# Side-chain substitutions in a minibinder against EngB

The target was the probable GTP-binding protein EngB from Gammaproteobacteria.

Target sequence: MNDTLNFASASFMLSAPRLRECPHDSGCEVAFAGRSNAGKSSAINTLTRQTKLARTSKTPGRTQLINFFSLGGADRRLVDLPGYGFAKVPKATKEEWDRNLAEYLQNRLSLKALVLLMDIRHPLQEYDWQMIRWAAQANLPLHILLTKADKLNHGPASNALLKVRSELAKSGVETLSVQTFSALKKAGLDDLQGFLNQWLN

Starting binder sequence: SISKKTKKELKKAAKVLEKAAKAILKKKGASGISLDNAKAAREFFEEQVEYAESEEEAFALFKRFVEIFLYQVQ

Folding the sequences together gives this model.
Amino acid sequence: MNDTLNFASASFMLSAPRLRECPHDSGCEVAFAGRSNAGKSSAINTLTRQTKLARTSKTPGRTQLINFFSLGGADRRLVDLPGYGFAKVPKATKEEWDRNLAEYLQNRLSLKALVLLMDIRHPLQEYDWQMIRWAAQANLPLHILLTKADKLNHGPASNALLKVRSELAKSGVETLSVQTFSALKKAGLDDLQGFLNQWLN
Amino acid sequence: SISKKTKKELKKAAKVLEKAAKAILKKKGASGISLDNAKAAREFFEEQVEYAESEEEAFALFKRFVEIFLYQVQ
Repeated sequence: MNDTLNFASASFMLSAPRLRECPHDSGCEVAFAGRSNAGKSSAINTLTRQTKLARTSKTPGRTQLINFFSLGGADRRLVDLPGYGFAKVPKATKEEWDRNLAEYLQNRLSLKALVLLMDIRHPLQEYDWQMIRWAAQANLPLHILLTKADKLNHGPASNALLKVRSELAKSGVETLSVQTFSALKKAGLDDLQGFLNQWLN
Repeated sequence: SISKKTKKELKKAAKVLEKAAKAILKKKGASGISLDNAKAAREFFEEQVEYAESEEEAFALFKRFVEIFLYQVQ
């Protein structure tokens, strides 16, 4: 069987507020996480070659939902997790979202890996470390995209990558990889696709 | 290429399926999130089909939407 995935086949499947409402827990999925302005929608749309695939996830009332996108006829999914770091959210609402997200990461059996996006200019914020800790606790392979790499010259971008790798060496995540990424220039897409092919096949 | 008439007819068919999905889900006592998911699936299909560049692509998108519809109502 040819194991090459067709990311352009991605289609909205459903949104769920928590684990209980997620699709039947079979097959394989990889989730995307990051701060609300880390470029997650741009990365998903670049990966799938669909300019508006992730747009509906920003509809009022859906910004705090787990969005599932099916990759054709198999049980293979891309999962768009709620963005974090919202400035104007009541504390109790944020705590509920964190509990729902942690429950998903810990207990979702078909979840095979996590892609965590960070702006290369502001990596490893406190919320990013919370996601990294949850990935470690769940024994999830973690792939970090340092996004918006086009905003830096090559030298500074390479230095940022090395610094992040150095800081993550002590994270406790057993399977971890880091790359730069630019949705604008479509740079780093092959490496991202390679990671996804590894965990969704 | 694909005509505007074909896109319009596919969107019309998708709205009929959304209506059917909501009716089935309501009869089963499904939550409001399930009804919202039926609407969201139709909205995603309508957005995707706008960018289809051939009838083959548009019909593949519609087939995919029907599969999602069937999943949501089971």

All structures and effects on binding described here were computed from models of the complex, and none was measured.

(1) Following Ala41Ile + Gln72Met, the complex showed greatly impaired predicted binding relative to the starting design, which served as the first reference. Binder Ala41, in helix 2, had rested against target Phe12, and binder Gln72, in helix 3, had hydrogen-bonded to the backbone of target Met13. The variant could not be placed reliably. Crowding by isoleucine and loss of the glutamine amide were both plausible causes.

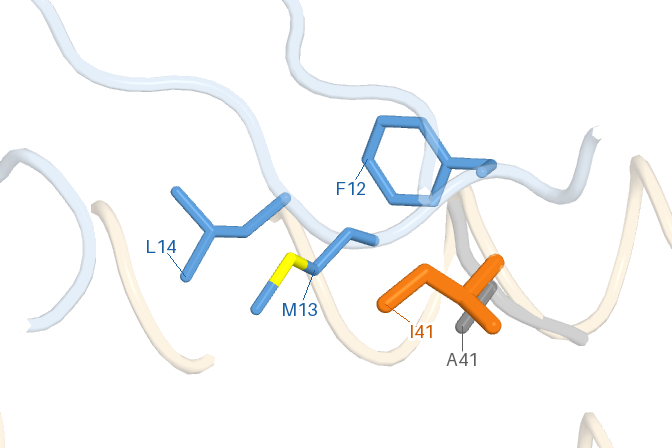
Ala41Ile overlaid on the reference pose, with the old side chain in gray, the new in orange, and target Phe12, Met13 and Leu14 in blue. Each close-up shows one of several predicted models, with close polar atoms joined by dashes; only those that persist from model to model count as bonds in the text.

(2) Following Tyr51Glu, the target was predicted to be bound better than by the reference. In helix 2, the tyrosine had made no consistent contact, whereas glutamate lay against target Thr51 and hydrogen-bonded to its backbone and side chain. A carboxylate probably suited the donors of this loop. The variant became the reference.

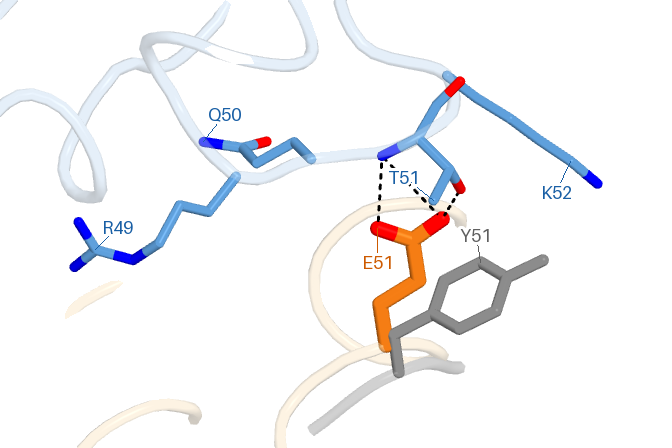
Tyr51Glu beside target Arg49, Gln50, Thr51 and Lys52.

(3) Our calculations indicated that Phe44Trp + Gln72Asp strongly disfavored complex formation. Binder Phe44, in helix 2, had nestled among target Phe12, Leu53, Arg55 and Phe69, but the variant had no dependable binding geometry. Tryptophan may have been too large, or aspartate unable to replace the glutamine's bond to target Met13.

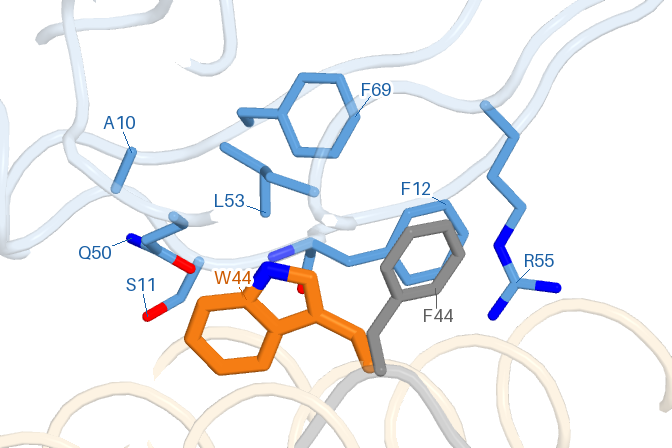
Phe44Trp overlaid on the reference pose, among target Phe12, Leu53, Arg55 and Phe69.

(4) With Glu43Thr, the binder was expected to bind about as tightly as before. The helix 2 glutamate had no persistent partner, and threonine only grazed target Arg55, so little appeared to be lost or gained. The substitution was not kept.

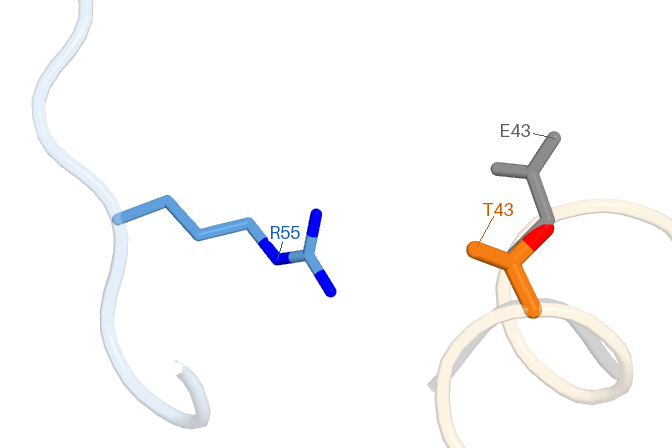
Glu43Thr near target Arg55.

(5) The computed outcome of Leu61Phe + Ile68Glu was a large loss of binding. Of these helix 3 residues, only Ile68 had consistently touched the target, at Met13. No trustworthy arrangement emerged for the variant. Placing a charge against methionine was a likely penalty, although an effect of Leu61Phe could not be excluded.

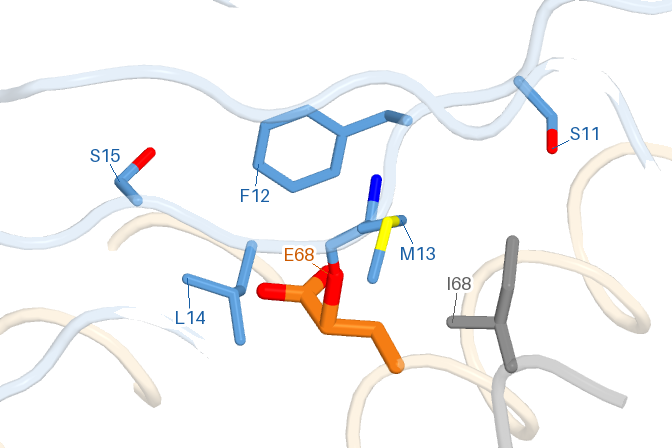
Ile68Glu beside the target strand from Ser11 to Ser15.

(6) The predicted affinity of the Phe44Val variant came out behind that of the reference. Valine still touched target Phe12 but no longer reached Leu53, Arg55 or Phe69. It apparently gave up the ring's packing without offering a polar group in exchange. New contacts elsewhere, including hydrogen bonds to target Arg62, did not make up the difference.

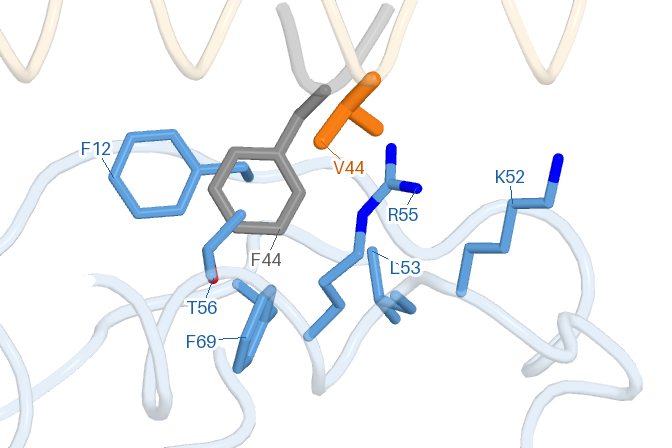
Phe44Val with target Phe12, Leu53, Arg55 and Phe69.

(7) Following Phe44Asn, the modelled complex showed improved binding. Asparagine stayed against target Phe12 and added hydrogen bonds to its backbone and to target Gln50, suggesting that a compact polar group suited this strand edge. Among other shifts, binder Gln48 gained a bond to target Ser11, while binder Glu51 lost one to target Thr51. This variant, which retained Glu51, became the reference.

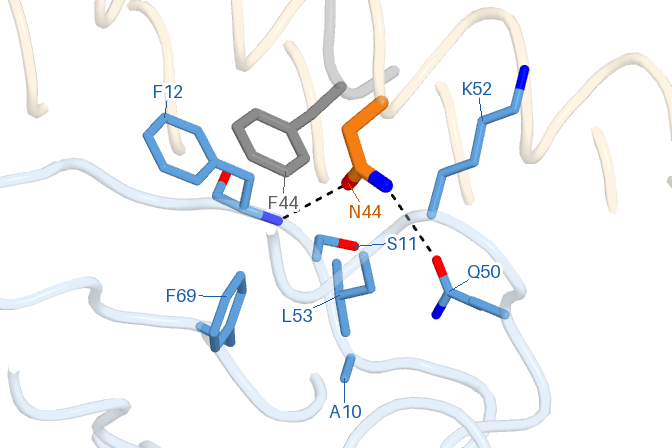
Phe44Asn with target Ser11, Phe12, Gln50 and Leu53.

(8) Following Ala41Arg + Arg64Glu, the target was predicted to be bound far worse than by the reference. Binder Arg64, in helix 3, had hydrogen-bonded to target Ser11 and the Ser9 backbone; glutamate bonded instead to target Ser70 and the backbones of Gly72 and Gly73. Where alanine had only brushed target Phe12, binder Arg41 lay against Phe12 and Met13 and bonded to the Met13 backbone, which binder Gln72 no longer engaged. The new bonds were seemingly poor replacements, though neither substitution could be blamed alone.

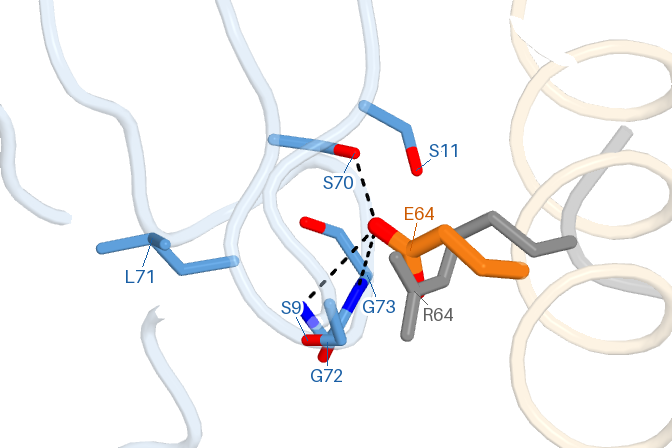
Arg64Glu with target Ser9, Ser11, Ser70, Gly72 and Gly73.

(9) Our calculations indicated that Arg64Phe + Ile68Val strongly disfavored complex formation. Phenylalanine leaned on target Ser11 and Ser70 but could not reproduce the arginine's hydrogen bonds, while valine kept the contact with target Met13. Both the missing bonds and the smaller aliphatic side chain may have contributed.

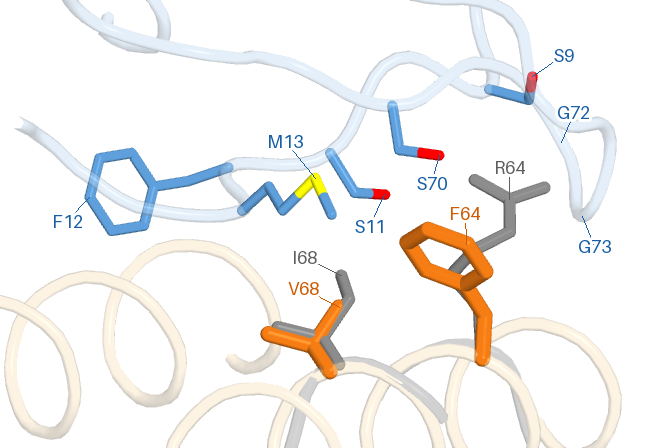
Arg64Phe + Ile68Val with target Ser9, Ser11, Met13 and Ser70.

(10) With Gln48Trp, the binder was expected to bind much less tightly. From helix 2, the glutamine had hydrogen-bonded to target Ser11 and the Ala10 backbone. The variant's position on the target was uncertain, but a rigid indole presumably could not fit and bond as the slender amide had.

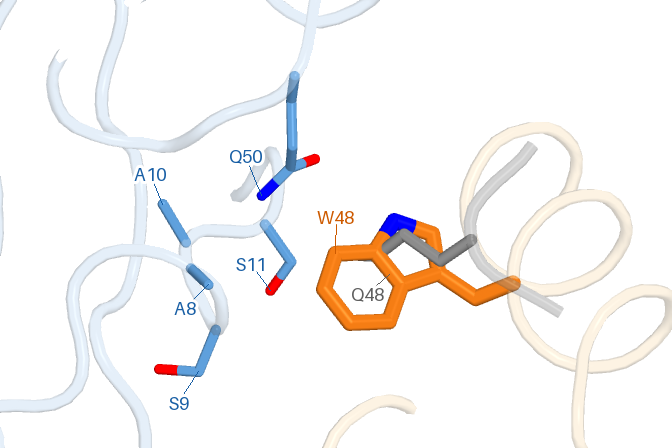
Gln48Trp near target Ala10, Ser11 and Gln50.

(11) The computed outcome of Asn44Ser + Glu47Tyr was no real change in binding. Serine lost the asparagine's hydrogen bonds and only skimmed target Phe12, Leu53 and Thr56. One helical turn along, tyrosine rested on target Lys52 as glutamate had. The contacts did not explain the tie: either a small polar residue sufficed at position 44, or tyrosine offset a loss. The reference was retained.

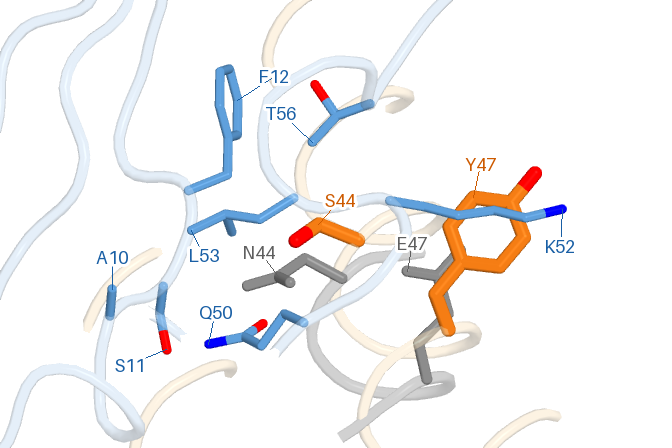
Asn44Ser + Glu47Tyr with target Phe12, Gln50, Lys52, Leu53 and Thr56.

(12) The predicted affinity of the Gln72Trp variant fell far behind that of the reference. Tryptophan preserved the hydrogen bond to the target Met13 backbone, and the only contact lost was between binder Asn37 and target Phe12. This hardly accounted for so large an effect; the ring's bulk may have been poorly tolerated.

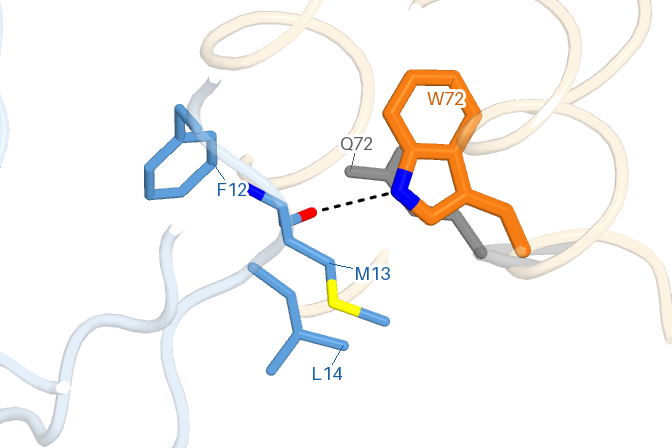
Gln72Trp beside target Phe12, Met13 and Leu14.

(13) Following Ile68Val alone, the modelled complex showed impaired binding. Both residues touched target Met13, but valine, one carbon smaller, probably covered it less well. The loss was milder than in variant 9, implying that Arg64Phe had carried its own cost there.

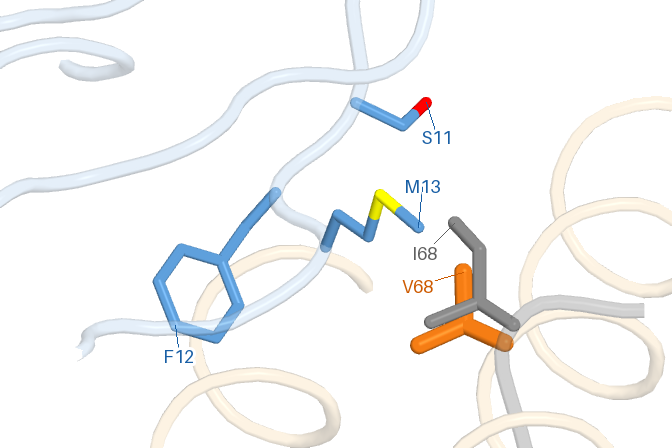
Ile68Val beside target Ser11, Phe12 and Met13.

(14) Following Asn37Thr, the target was predicted to be bound much more weakly. In helix 2, the asparagine had contacted target Phe12, Leu14 and Ser15 and hydrogen-bonded to the Ser15 backbone. The variant adopted a different pose, with threonine against target Pro17 and bonded to Glu21. The amide therefore seemed to help align the helix with the target strand.

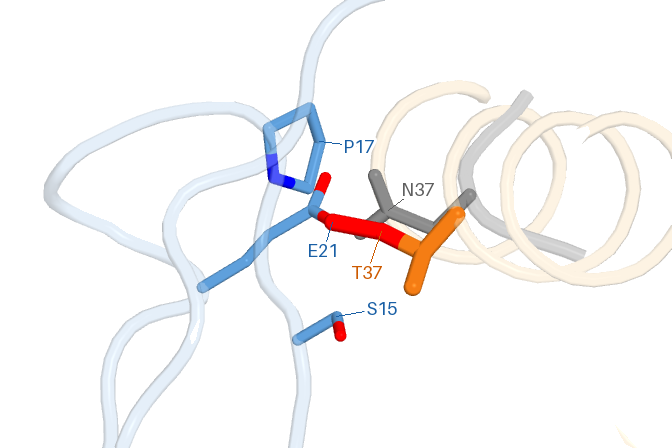
Asn37Thr with target Ser15, Pro17 and Glu21, the reference binder overlaid on the variant's pose.

(15) Our calculations indicated that Asp36Tyr + Glu51Asn favored complex formation. Neither outgoing helix 2 residue had a lasting contact in the reference, and Asn51 made none either. Tyrosine lightly brushed target Phe12, Ser15, Leu65 and the loop from Ser57 to Thr59. Meanwhile, binder Glu47 gained packing against target Gln50 and hydrogen bonds to Thr51. The benefit may thus have been partly indirect and could not be assigned to either substitution. Both were carried into the new reference.

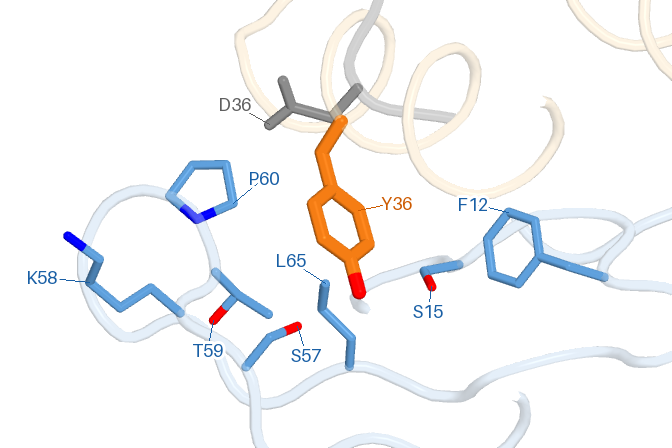
Asp36Tyr with target Phe12, Ser15, Ser57, Lys58, Thr59 and Leu65.

(16) With Ile68Trp, the binder was expected to bind far less tightly. Isoleucine had sat against target Met13, whereas the variant could not be docked with any certainty. Together with the valine result, this suggested that the site required a particular size and shape as well as hydrophobicity.

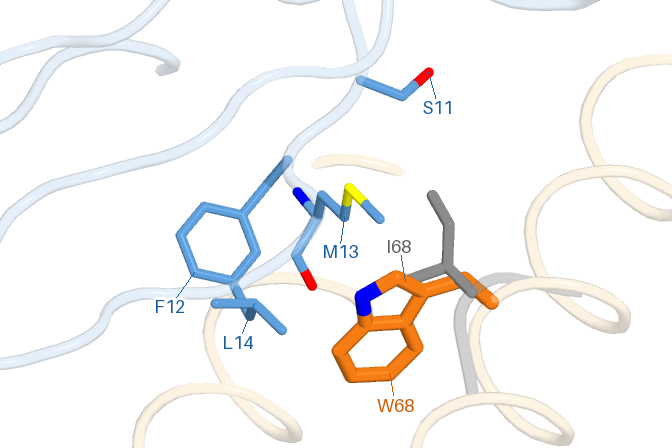
Ile68Trp overlaid on the reference pose, beside target Ser11, Phe12, Met13 and Leu14.

The best design overall was variant 15, which differed from the start by Asp36Tyr + Phe44Asn + Tyr51Asn. It was predicted to bind far better than the starting design, and its interface was modelled with confidence.

Final binder sequence: SISKKTKKELKKAAKVLEKAAKAILKKKGASGISLYNAKAARENFEEQVENAESEEEAFALFKRFVEIFLYQVQ

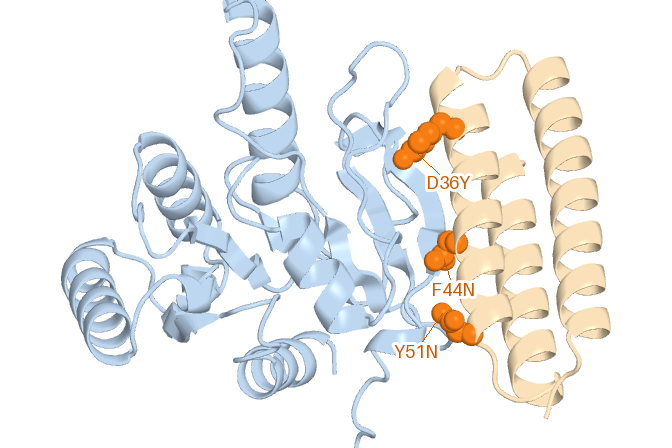
The final complex, with the target in pale blue, the binder in pale orange, and the side chains from Asp36Tyr + Phe44Asn + Tyr51Asn as orange spheres.

Overall, the predictions favored a binder whose second and third helices followed the target from Ser9 to Ser15, offering polar side chains to its backbone. Binder Asn37, Asn44, Gln48, Arg64 and Gln72 bonded to the backbones of target Ser15, Phe12, Ala10, Ser9 and Met13, respectively. Against the side chain of target Met13, the mid-sized aliphatic Ile68 was the preferred binder residue. Binder Ile33 and Tyr71 added packing but were never varied, and binder Glu47 engaged the target loop from Gln50 to Lys52. Binder positions 36, 43, 47 and 51 appeared more tolerant of change.

The predictions argued against tryptophan at binder positions 48, 68 and 72, valine at 44 and 68, and threonine at 37. Less certainly, because the evidence came from paired substitutions, they also disfavored enlarging binder Ala41, replacing Arg64 or placing a charge at position 68.